A tyrosine is the only aromatic residue in the site considered here, a patch of helix and loop on a TIGR01244 family sulfur transferase from Marinomonas. Acidic side chains, leucines, alanines and a proline lie around it. The binder is a nanobody. All structures and effects described here come from computation, not from experiment.

Target sequence: MLRKIITDNYSVSEQISLDDVDTLAKSGVTLIICNRPDGEEEGQLPFADIAAYAKEKDIRAEHIPFVGGQMAESDVEAFKAAIQNAKNIHAYCRTGNRSGQIWQAAQ

Starting nanobody: QVQLQESGGGLVQPGGSLRLSCAASGDRVIIRLVGWYRQSPGKQRELVATIMKDRPAPHVYSVKGRFTISRENAKNAWYLQMNSLKPEDTGVYYCHAVHSKRSVSWGQGTQVTVSS

Structure prediction before any mutation:
């Protein structure tokens, strides 16, 4: 996982694995947000698998998917609601770019 | 690579039961999670149930108490027992496995049709 720290409270990465969820749990992440629609590429790990595994680690998971370049106001509002009062947040998409963009839009 | 093969689908009347099977073959890798997804007509695939380290969990509220996922320990095989079937359970059911890497495997799917 190529984790990029945006702030003390927010990091981004490319598509994560179950091993990456373990790493995020050990680093104290309490919320994972997926900005990637399911089915963007063959063999992509679906969000529901990540969410199921994260729940076993007491990590909340939220799916706020959007296609690159097509971020809607409703996506930003859902993201703001998800991060409210959350600490140690990690978001991912294909490359991390969408997850960085939605953070910036929410500030 | 891991290949998954589903079986056990078919036509059943409302209130009936089916048992879906998923058999894994190919490379010996650690499987972290097995799930059953379904795709109803005109809808996206949805995760129905998962099992991790023999801990089953339902993921669709309408199937809670009716569907049970289990693992056969002596074989690389998993089951979805579906009881009290309803027309809304109609769809293609896919076995899905997540490995220790970023690799996932999907079965070809098995049709379940619940109709009078």
């Amino acid at each position: 996982m190529l984790r990029k720290i945006i702030t003390d409270n927010y990091s981004v990465s490319e598509q994560i694995s179950l091993d990456d969820v373990d790493t995020l749990a050990k680093s104290g992440v309490t919320l994972i947000i997926c900005n990637r629609p399911d089915g963007e590429e063959e063999g992509q790990l679906p969000f529901a698998d990540i969410a199921a595994y994260a729940k076993e680690k007491d990590i909340r998971a939220e799916h706020i998917p959007f296609v690159g370049g097509q971020m809607a106001e409703s996506d930003v509002e859902a993201f703001k609601a998800a991060i409210q009062n959350a600490k140690n947040i990690h978001a991912y998409c294909r490359t991390g770019n969408r997850s960085g963009q939605i953070w910036q839009a929410a500030q | 690579q891991v290949q998954l093969q589903e079986s056990g689908g078919g036509l059943v009347q409302p209130g009936g039961s089916l048992r879906l099977s998923c058999a894994a073959s190919g490379d010996r890798v650690i499987i972290r999670l097995v799930g059953w997804y379904r795709q109803s007509p005109g809808k996206q695939r949805e995760l129905v149930a998962t099992i991790m380290k023999d801990r089953p969990a339902p993921h669709v509220y309408s199937v809670k108490g009716r569907f049970t996922i289990s693992r056969e320990n002596a074989k690389n095989a998993w089951y979805l027992q579906m009881n009290s079937l309803k027309p809304e359970d109609t769809g293609v059911y896919y076995c899905h496995a997540v490995h220790s890497k970023r690799s996932v495997s999907w079965g070809q799917g098995t049709q379940v049709t619940v109709s009078s």

Numbering runs sequentially along each chain and follows no antibody scheme. At the start, the nanobody's CDR1 loop reaches target Leu18, Asp19, Asp22 and Tyr53. CDR2 lies along the helix bearing target Ala52 and Glu56, while CDR3 and framework residues such as Tyr37 surround target Pro46 and Asp49. Every swap is made in the binder, and each trial modifies the incumbent, the best design so far.

Trial 1 changes valine 29 to isoleucine and valine 34 to serine in CDR1, and arginine 55 to lysine in CDR2. Neither valine has a lasting contact, and the arginine only grazes target Glu56. The variant comes out ahead in the prediction and becomes the incumbent. None of the new side chains engages the target steadily. Binder His96 now rests against target Asp49, but the contacts do not explain the gain well.

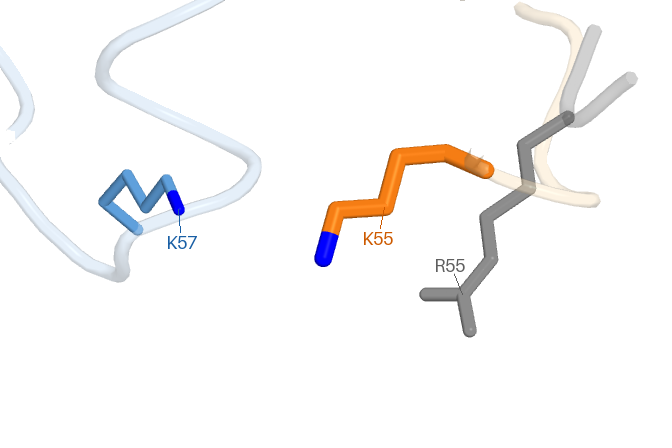
Arginine 55 to lysine near target Lys57, with the old side chain in gray, the new one in orange and target residues in blue. These views use one predicted model apiece and draw its polar contacts as dashes; the discussion ignores those that don't recur across predictions.

Trial 2 swaps threonine 50 to serine, alanine 57 to arginine and histidine 96 to arginine. The first two, in CDR2, brush target Ala52 and Glu56 respectively. The CDR3 histidine lies against target Pro46 and Asp49 and hydrogen-bonds to the latter. This set is expected to hurt badly. Binder Arg96 forms a salt bridge with the aspartate but leaves the proline, and the other new residues make no stable contact. A compact ring may fit here better than a long charged chain.

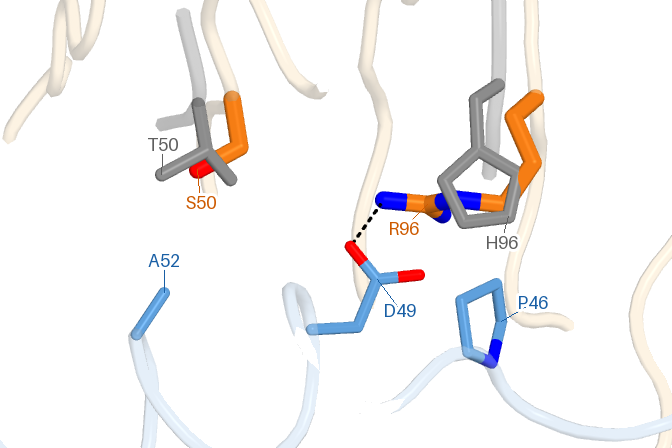
Histidine 96 to arginine and threonine 50 to serine, with target Pro46, Asp49 and Ala52.

Trial 3 takes arginine 28 to lysine, proline 58 to asparagine and lysine 101 to aspartate, one in each loop. Only the old lysine reaches the target, skimming Ser17 and Leu18. The swaps are predicted to boost binding, and all are carried forward. Binder Asn58 hydrogen-bonds to target Lys55, which plausibly helps, although the other new residues, with no steady contacts, could contribute indirectly. Binder Arg102 gives up a hydrogen bond to the backbone of target Gln15.

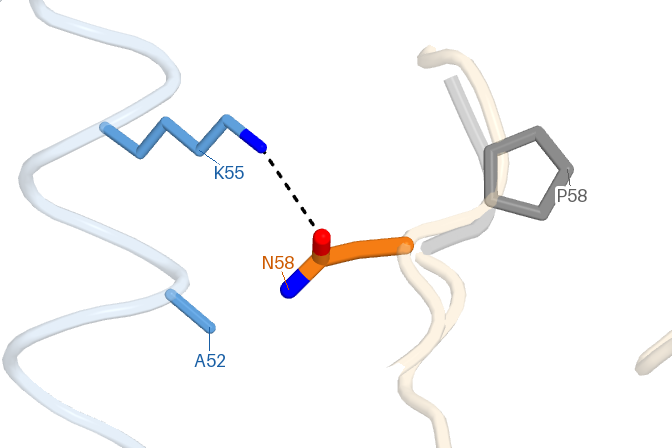
Proline 58 to asparagine, with target Ala52 and Lys55.

Trial 4 changes arginine 102 to leucine and valine 104 to leucine in CDR3. The arginine sits against target Ser17, and the valine against target Gly43 and Leu45. By the model, the variant is much less likely to bind. It docks differently, with binder Leu104 on target Ala52, Tyr53 and Glu56 and binder Leu102 only loosely engaged. The original pair may help set the nanobody's orientation.

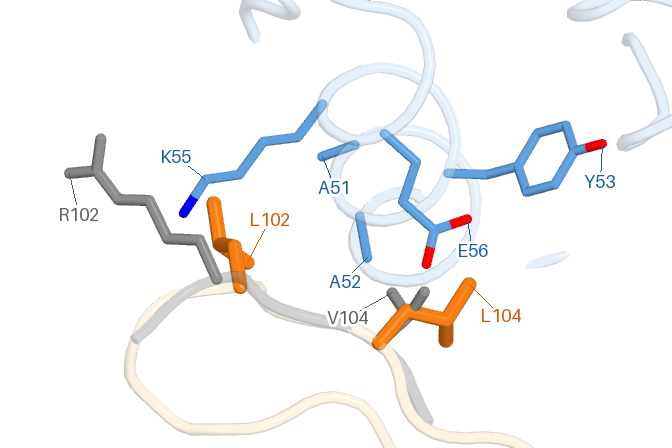
Valine 104 to leucine and arginine 102 to leucine, with target Ala52, Tyr53, Lys55 and Glu56.

Trial 5 swaps arginine 32 to lysine, methionine 52 to phenylalanine and aspartate 54 to serine. The CDR1 arginine leans on target Leu18, forms salt bridges with Asp19 and Asp22, and hydrogen-bonds to Tyr53. In CDR2, the methionine covers target Tyr53 and Glu56, while the aspartate has no partner. The prediction comes out about level, so the incumbent stays. Binder Lys32 keeps only the bridge to target Asp19, but binder Phe52 extends onto target Ala52 and binder Lys55 pairs with target Glu56. Losses and gains may cancel.

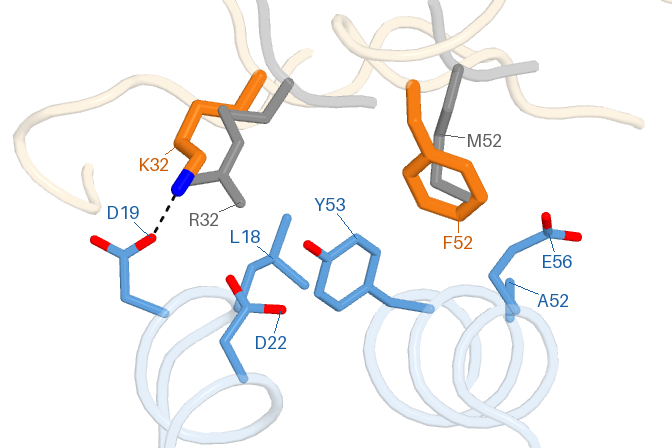
Methionine 52 to phenylalanine and arginine 32 to lysine, with target Leu18, Asp19, Asp22, Ala52, Tyr53 and Glu56.

Trial 6 makes proline 56 to glycine, valine 98 to phenylalanine and arginine 102 to proline. The CDR2 proline grazes target Glu56, the CDR3 valine nestles against target Leu18 and Leu45, and the arginine meets target Ser17. The variant falls far behind in the prediction, and no reliable complex emerges. A phenyl ring may crowd the leucines, while removing one proline and adding another could reshape both loops.

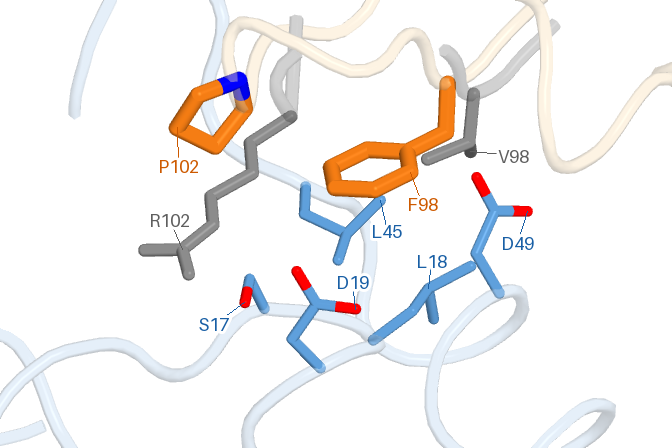
Valine 98 to phenylalanine and arginine 102 to proline, with target Ser17, Leu18, Asp19, Leu45 and Asp49.

Trial 7 combines leucine 33 to isoleucine, methionine 52 to lysine and asparagine 58 to aspartate. The CDR1 leucine contacts target Asp49, the methionine target Tyr53 and Glu56, and the asparagine target Lys55. Together they are predicted to diminish binding sharply. The placement is too uncertain to read contacts from, but a charge at binder position 52 may be costly where methionine and phenylalanine both offer a nonpolar surface.

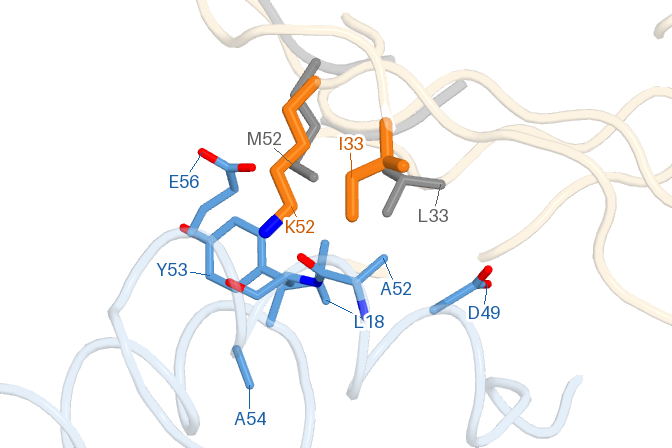
Leucine 33 to isoleucine and methionine 52 to lysine, overlaid on the earlier pose, with target Asp49, Ala52, Tyr53 and Glu56.

Trial 8 changes alanine 57 to serine in CDR2 and histidine 99 to leucine in CDR3. Neither old residue has a persistent contact. The pair is expected to help, and this design takes over as incumbent. The serine just reaches target Glu56, and the leucine stays clear. Meanwhile binder Met52 and His59 settle onto target Ala52, and binder Lys55 forms a salt bridge with target Glu56. The benefit seems indirect, perhaps from CDR2 sitting more snugly along the helix.

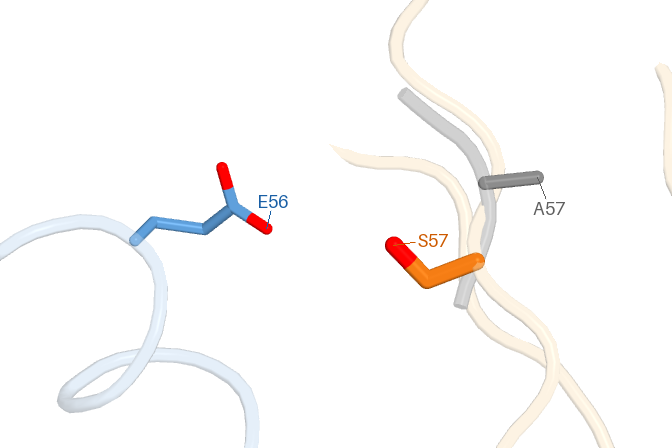
Alanine 57 to serine, with target Glu56.

Trial 9 swaps threonine 50 to glutamate, histidine 59 to valine and arginine 102 to tyrosine. The threonine skims target Ala52 and the histidine rests on it. The arginine, still beside target Ser17, now bridges to Asp19. Binding is far less likely, by the model, which cannot settle on an arrangement. Removing a positive charge and adding a negative one probably suits this acidic surface poorly.

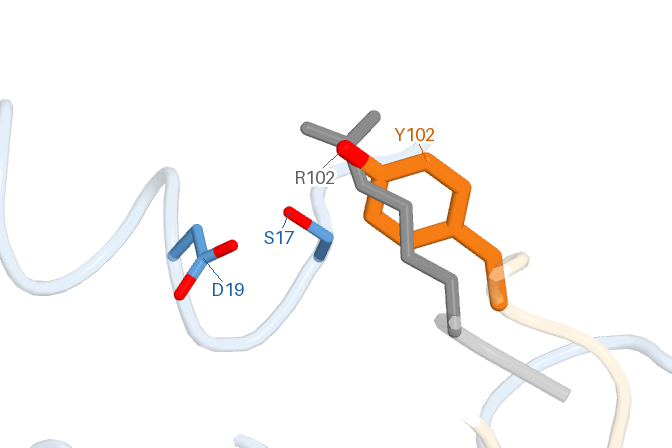
Arginine 102 to tyrosine, with target Ser17 and Asp19.

Trial 10 tests lysine 55 to glycine and aspartate 101 to glycine. The lysine lies against target Glu56 in a salt bridge, and the aspartate has no regular partner. The design comes out well behind in the prediction. The nanobody shifts, with binder Met52 and His59 leaving target Ala52 and binder His96 leaving target Pro46. Binder Gly55 has no side chain to reach the glutamate, and binder Gly101 only brushes target Ser17 and Leu18. The lost bridge, looser loops or both may be responsible.

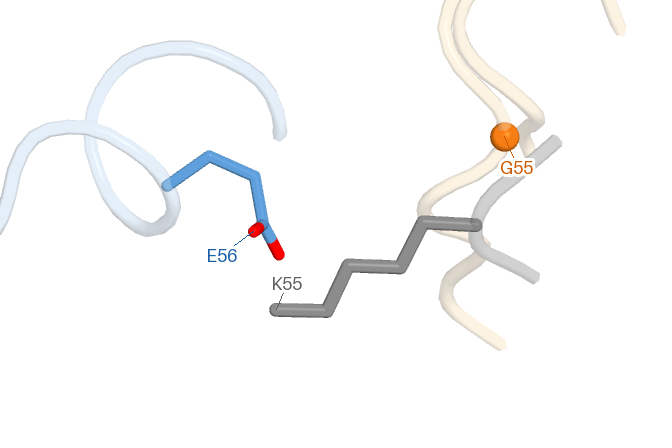
Lysine 55 to glycine, with target Glu56.

Trial 11 brings arginine 32 to glutamate, valine 98 to alanine and arginine 102 to tyrosine. Both arginines pair with target Asp19, the first also with Asp22, and the valine touches target Leu18 and Leu45. A steep drop in binding is predicted, with no dependable structure for the complex. Glutamate would face like charges, so repulsion is a reasonable suspect.

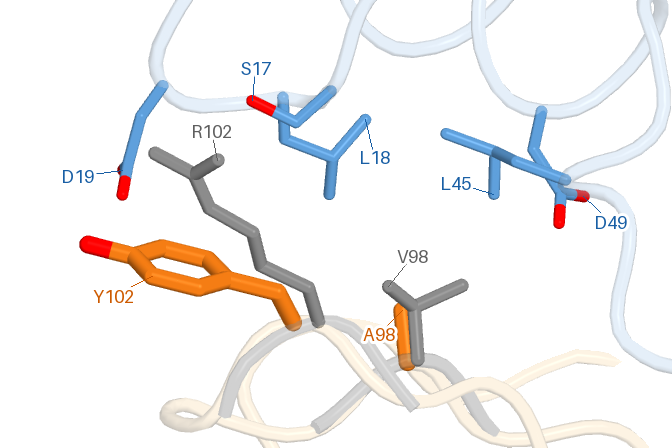
Arginine 102 to tyrosine and valine 98 to alanine, overlaid on the earlier pose, with target Ser17, Leu18, Asp19 and Leu45.

Trial 12 makes leucine 33 to proline, valine 98 to isoleucine and arginine 102 to serine. These residues meet target Asp49, the Leu18 and Leu45 pair, and Ser17 and Asp19, respectively. The swaps are expected to hurt greatly, and the docking becomes uncertain. Proline may distort CDR1, and serine cannot form a salt bridge, so the mild change to isoleucine cannot be judged separately.

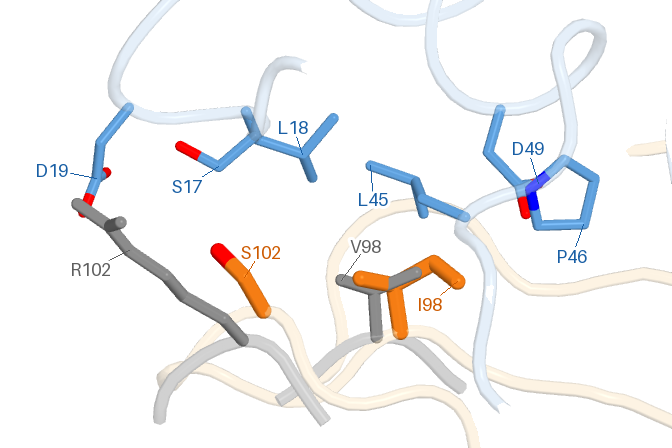
Valine 98 to isoleucine and arginine 102 to serine, with target Ser17, Leu18, Asp19 and Leu45.

Trial 13 changes arginine 32 to leucine, histidine 96 to asparagine and arginine 102 to glutamate. The arginines share target Asp19, and the histidine spans target Pro46 and Asp49. In the prediction, the incumbent stays far ahead. The model finds no convincing fit, possibly because the aspartate loses its positive partners and gains an acidic neighbor.

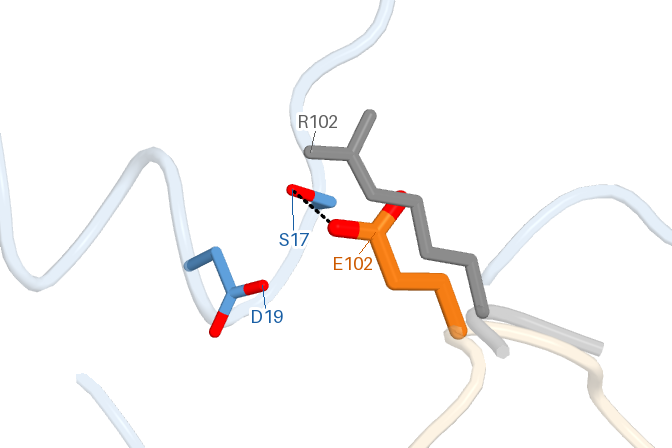
Arginine 102 to glutamate, with target Ser17 and Asp19.

Trial 14 swaps arginine 32 to leucine, lysine 53 to serine and valine 98 to alanine. The arginine links target Leu18, Asp19, Asp22 and Tyr53, the CDR2 lysine has no fixed partner, and the valine touches target Leu18 and Leu45. This combination is predicted to diminish binding markedly. Binder Leu32 and Ala98 both still reach target Leu18, but the polar bonds of the arginine and the contact with target Leu45 are gone. Nonpolar contact with one leucine seems too little to replace them.

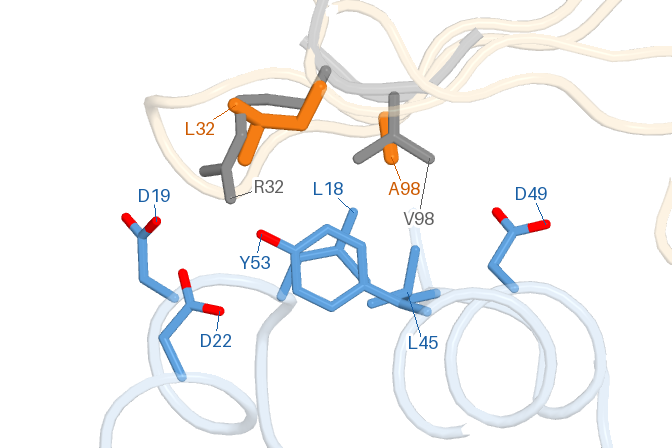
Arginine 32 to leucine and valine 98 to alanine, with target Leu18, Asp19, Asp22, Leu45 and Tyr53.

Trial 15 takes arginine 32 to lysine, leucine 33 to tyrosine and valine 104 to lysine. The arginine bridges to target Asp19 and Asp22, the leucine adjoins target Asp49, and the valine lies on target Leu45. The model makes this variant much less likely to bind and cannot place it with confidence. Lysine at binder position 32 was tolerated in trial 5, so suspicion falls more on the bulky tyrosine or the charge beside the target's leucine.

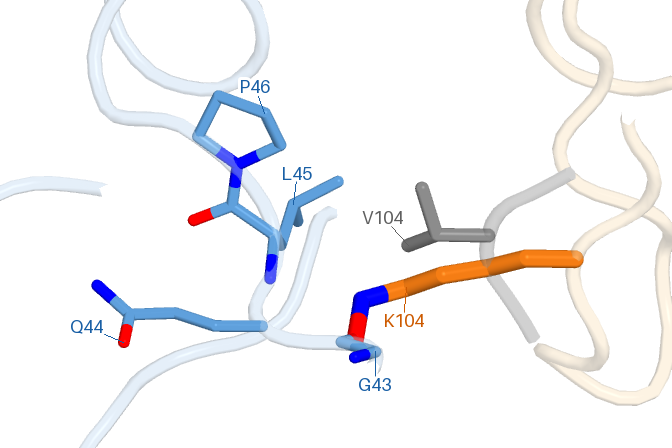
Valine 104 to lysine, with target Gly43, Gln44, Leu45 and Pro46.

Trial 16 pairs histidine 96 to phenylalanine with arginine 102 to histidine. The old histidine contacts target Pro46 and Asp49, and the arginine target Ser17 and Asp19. The expected harm is large, and no trustworthy complex results. Phenylalanine keeps a ring but cannot hydrogen-bond to an aspartate, while histidine is shorter than arginine and usually neutral. Either loss could matter.

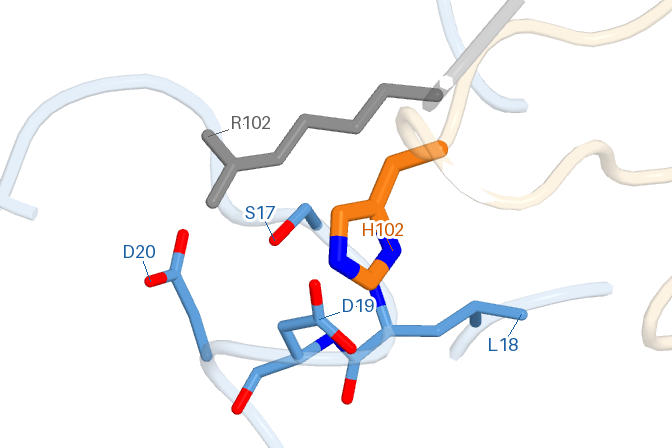
Arginine 102 to histidine, overlaid on the earlier pose, with target Ser17, Leu18, Asp19 and Asp20.

Trial 17 changes methionine 52 to isoleucine, histidine 96 to isoleucine and arginine 102 to leucine. The methionine covers target Ala52 and Tyr53, while the others bond to target Asp49 and Asp19 respectively. The variant lands far behind in the prediction, its binding mode unresolved. Hydrocarbon side chains probably leave those aspartates poorly satisfied.

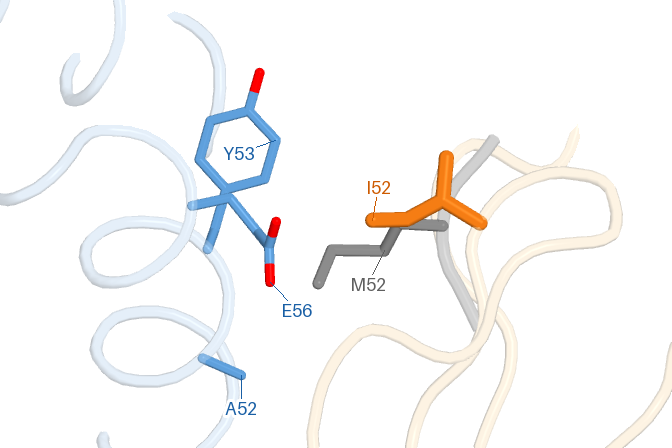
Methionine 52 to isoleucine, overlaid on the earlier pose, with target Ala52, Tyr53 and Glu56.

Trial 18 swaps arginine 32 to glutamine, threonine 50 to serine and arginine 102 to tryptophan. Both arginines bridge to target Asp19, and the threonine grazes target Ala52. Predicted binding is greatly diminished, and the model offers no firm geometry. Glutamine and tryptophan can donate hydrogen bonds but carry no charge, which suggests that hydrogen bonding alone is insufficient here.

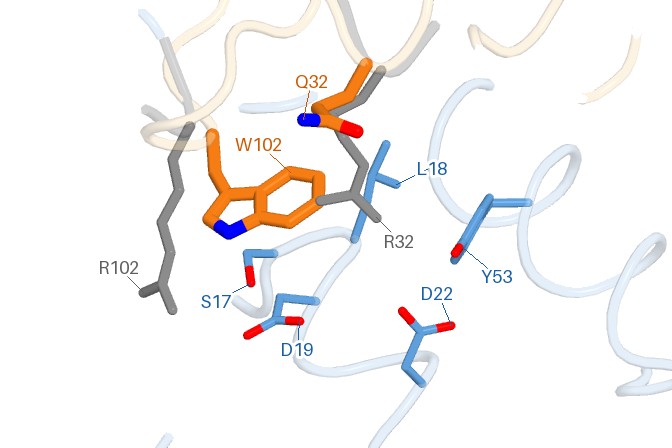
Arginine 102 to tryptophan and arginine 32 to glutamine, with target Ser17, Leu18, Asp19, Asp22 and Tyr53.

Trial 19 makes arginine 32 to lysine, leucine 33 to phenylalanine and valine 98 to threonine. The arginine spans target Leu18, Asp19, Asp22 and Tyr53, the leucine touches target Asp49, and the valine meets target Leu18 and Leu45. By the model, binding becomes much less likely. The nanobody moves: its Lys32 lies on target Tyr53 without salt bridges, and its Phe33 contacts target Asp49 and Ala52. Binder Thr98 leaves the leucines to hydrogen-bond with target Asp49, while binder Tyr37 loses its bond to that residue. The new contacts apparently cannot make up for those displaced.

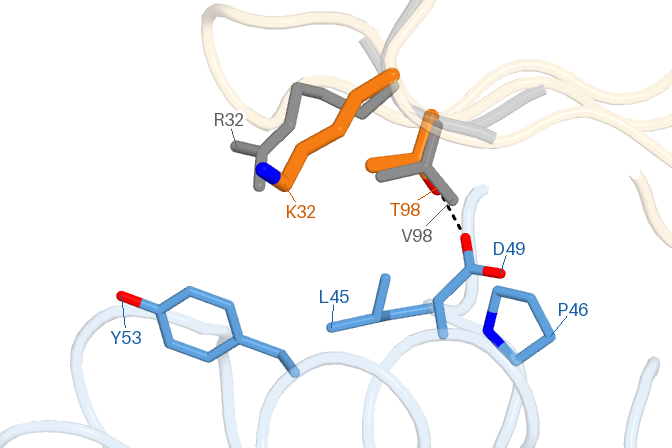
Arginine 32 to lysine and valine 98 to threonine, with target Leu45, Pro46, Asp49 and Tyr53.

The best design overall is the incumbent from trial 8, which also carries the swaps of trials 1 and 3. It comes out far ahead of the start in the prediction, with a confidently modelled interface.

Final nanobody: QVQLQESGGGLVQPGGSLRLSCAASGDKIIIRLSGWYRQSPGKQRELVATIMKDKPSNHVYSVKGRFTISRENAKNAWYLQMNSLKPEDTGVYYCHAVLSDRSVSWGQGTQVTVSS

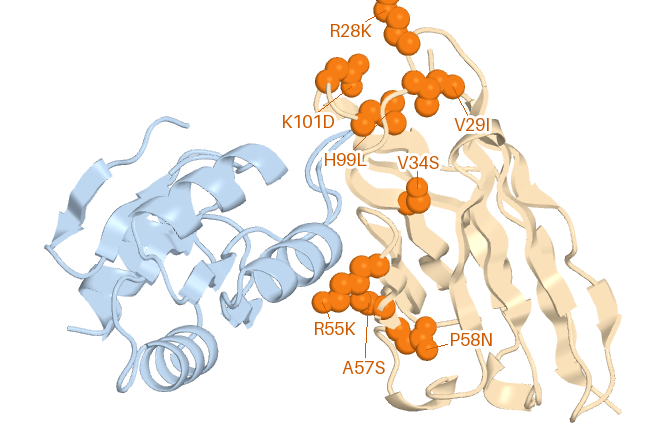
The final complex, with the target in pale blue, the binder in pale orange and side chains that differ from the start as orange spheres.

Because the swaps came in groups, the role of each position remains an inference. The predictions favor positive charge facing the target's acids: binder Arg32 for Asp19 and Asp22, binder Arg102 for Asp19, and binder Lys55 for Glu56. They also favor binder His96 and Tyr37, whose rings lie against target Pro46 while hydrogen-bonding to Asp49. Framework Leu47 and Trp106, never varied, rest on target Ala48 and Pro46.

Elsewhere the predictions favor nonpolar side chains of modest size: binder Val98 and Val104 at the target's leucines, and binder Leu33 beside target Asp49. Binder Met52, or possibly phenylalanine, suits target Ala52 and Tyr53, with binder His59 alongside. The predicted gains come from swaps at the rim of this interface that leave its core intact. What to avoid, by the model, is neutral or acidic replacements for the arginines, loss of His96, and charge or extra bulk where the valines and Leu33 sit.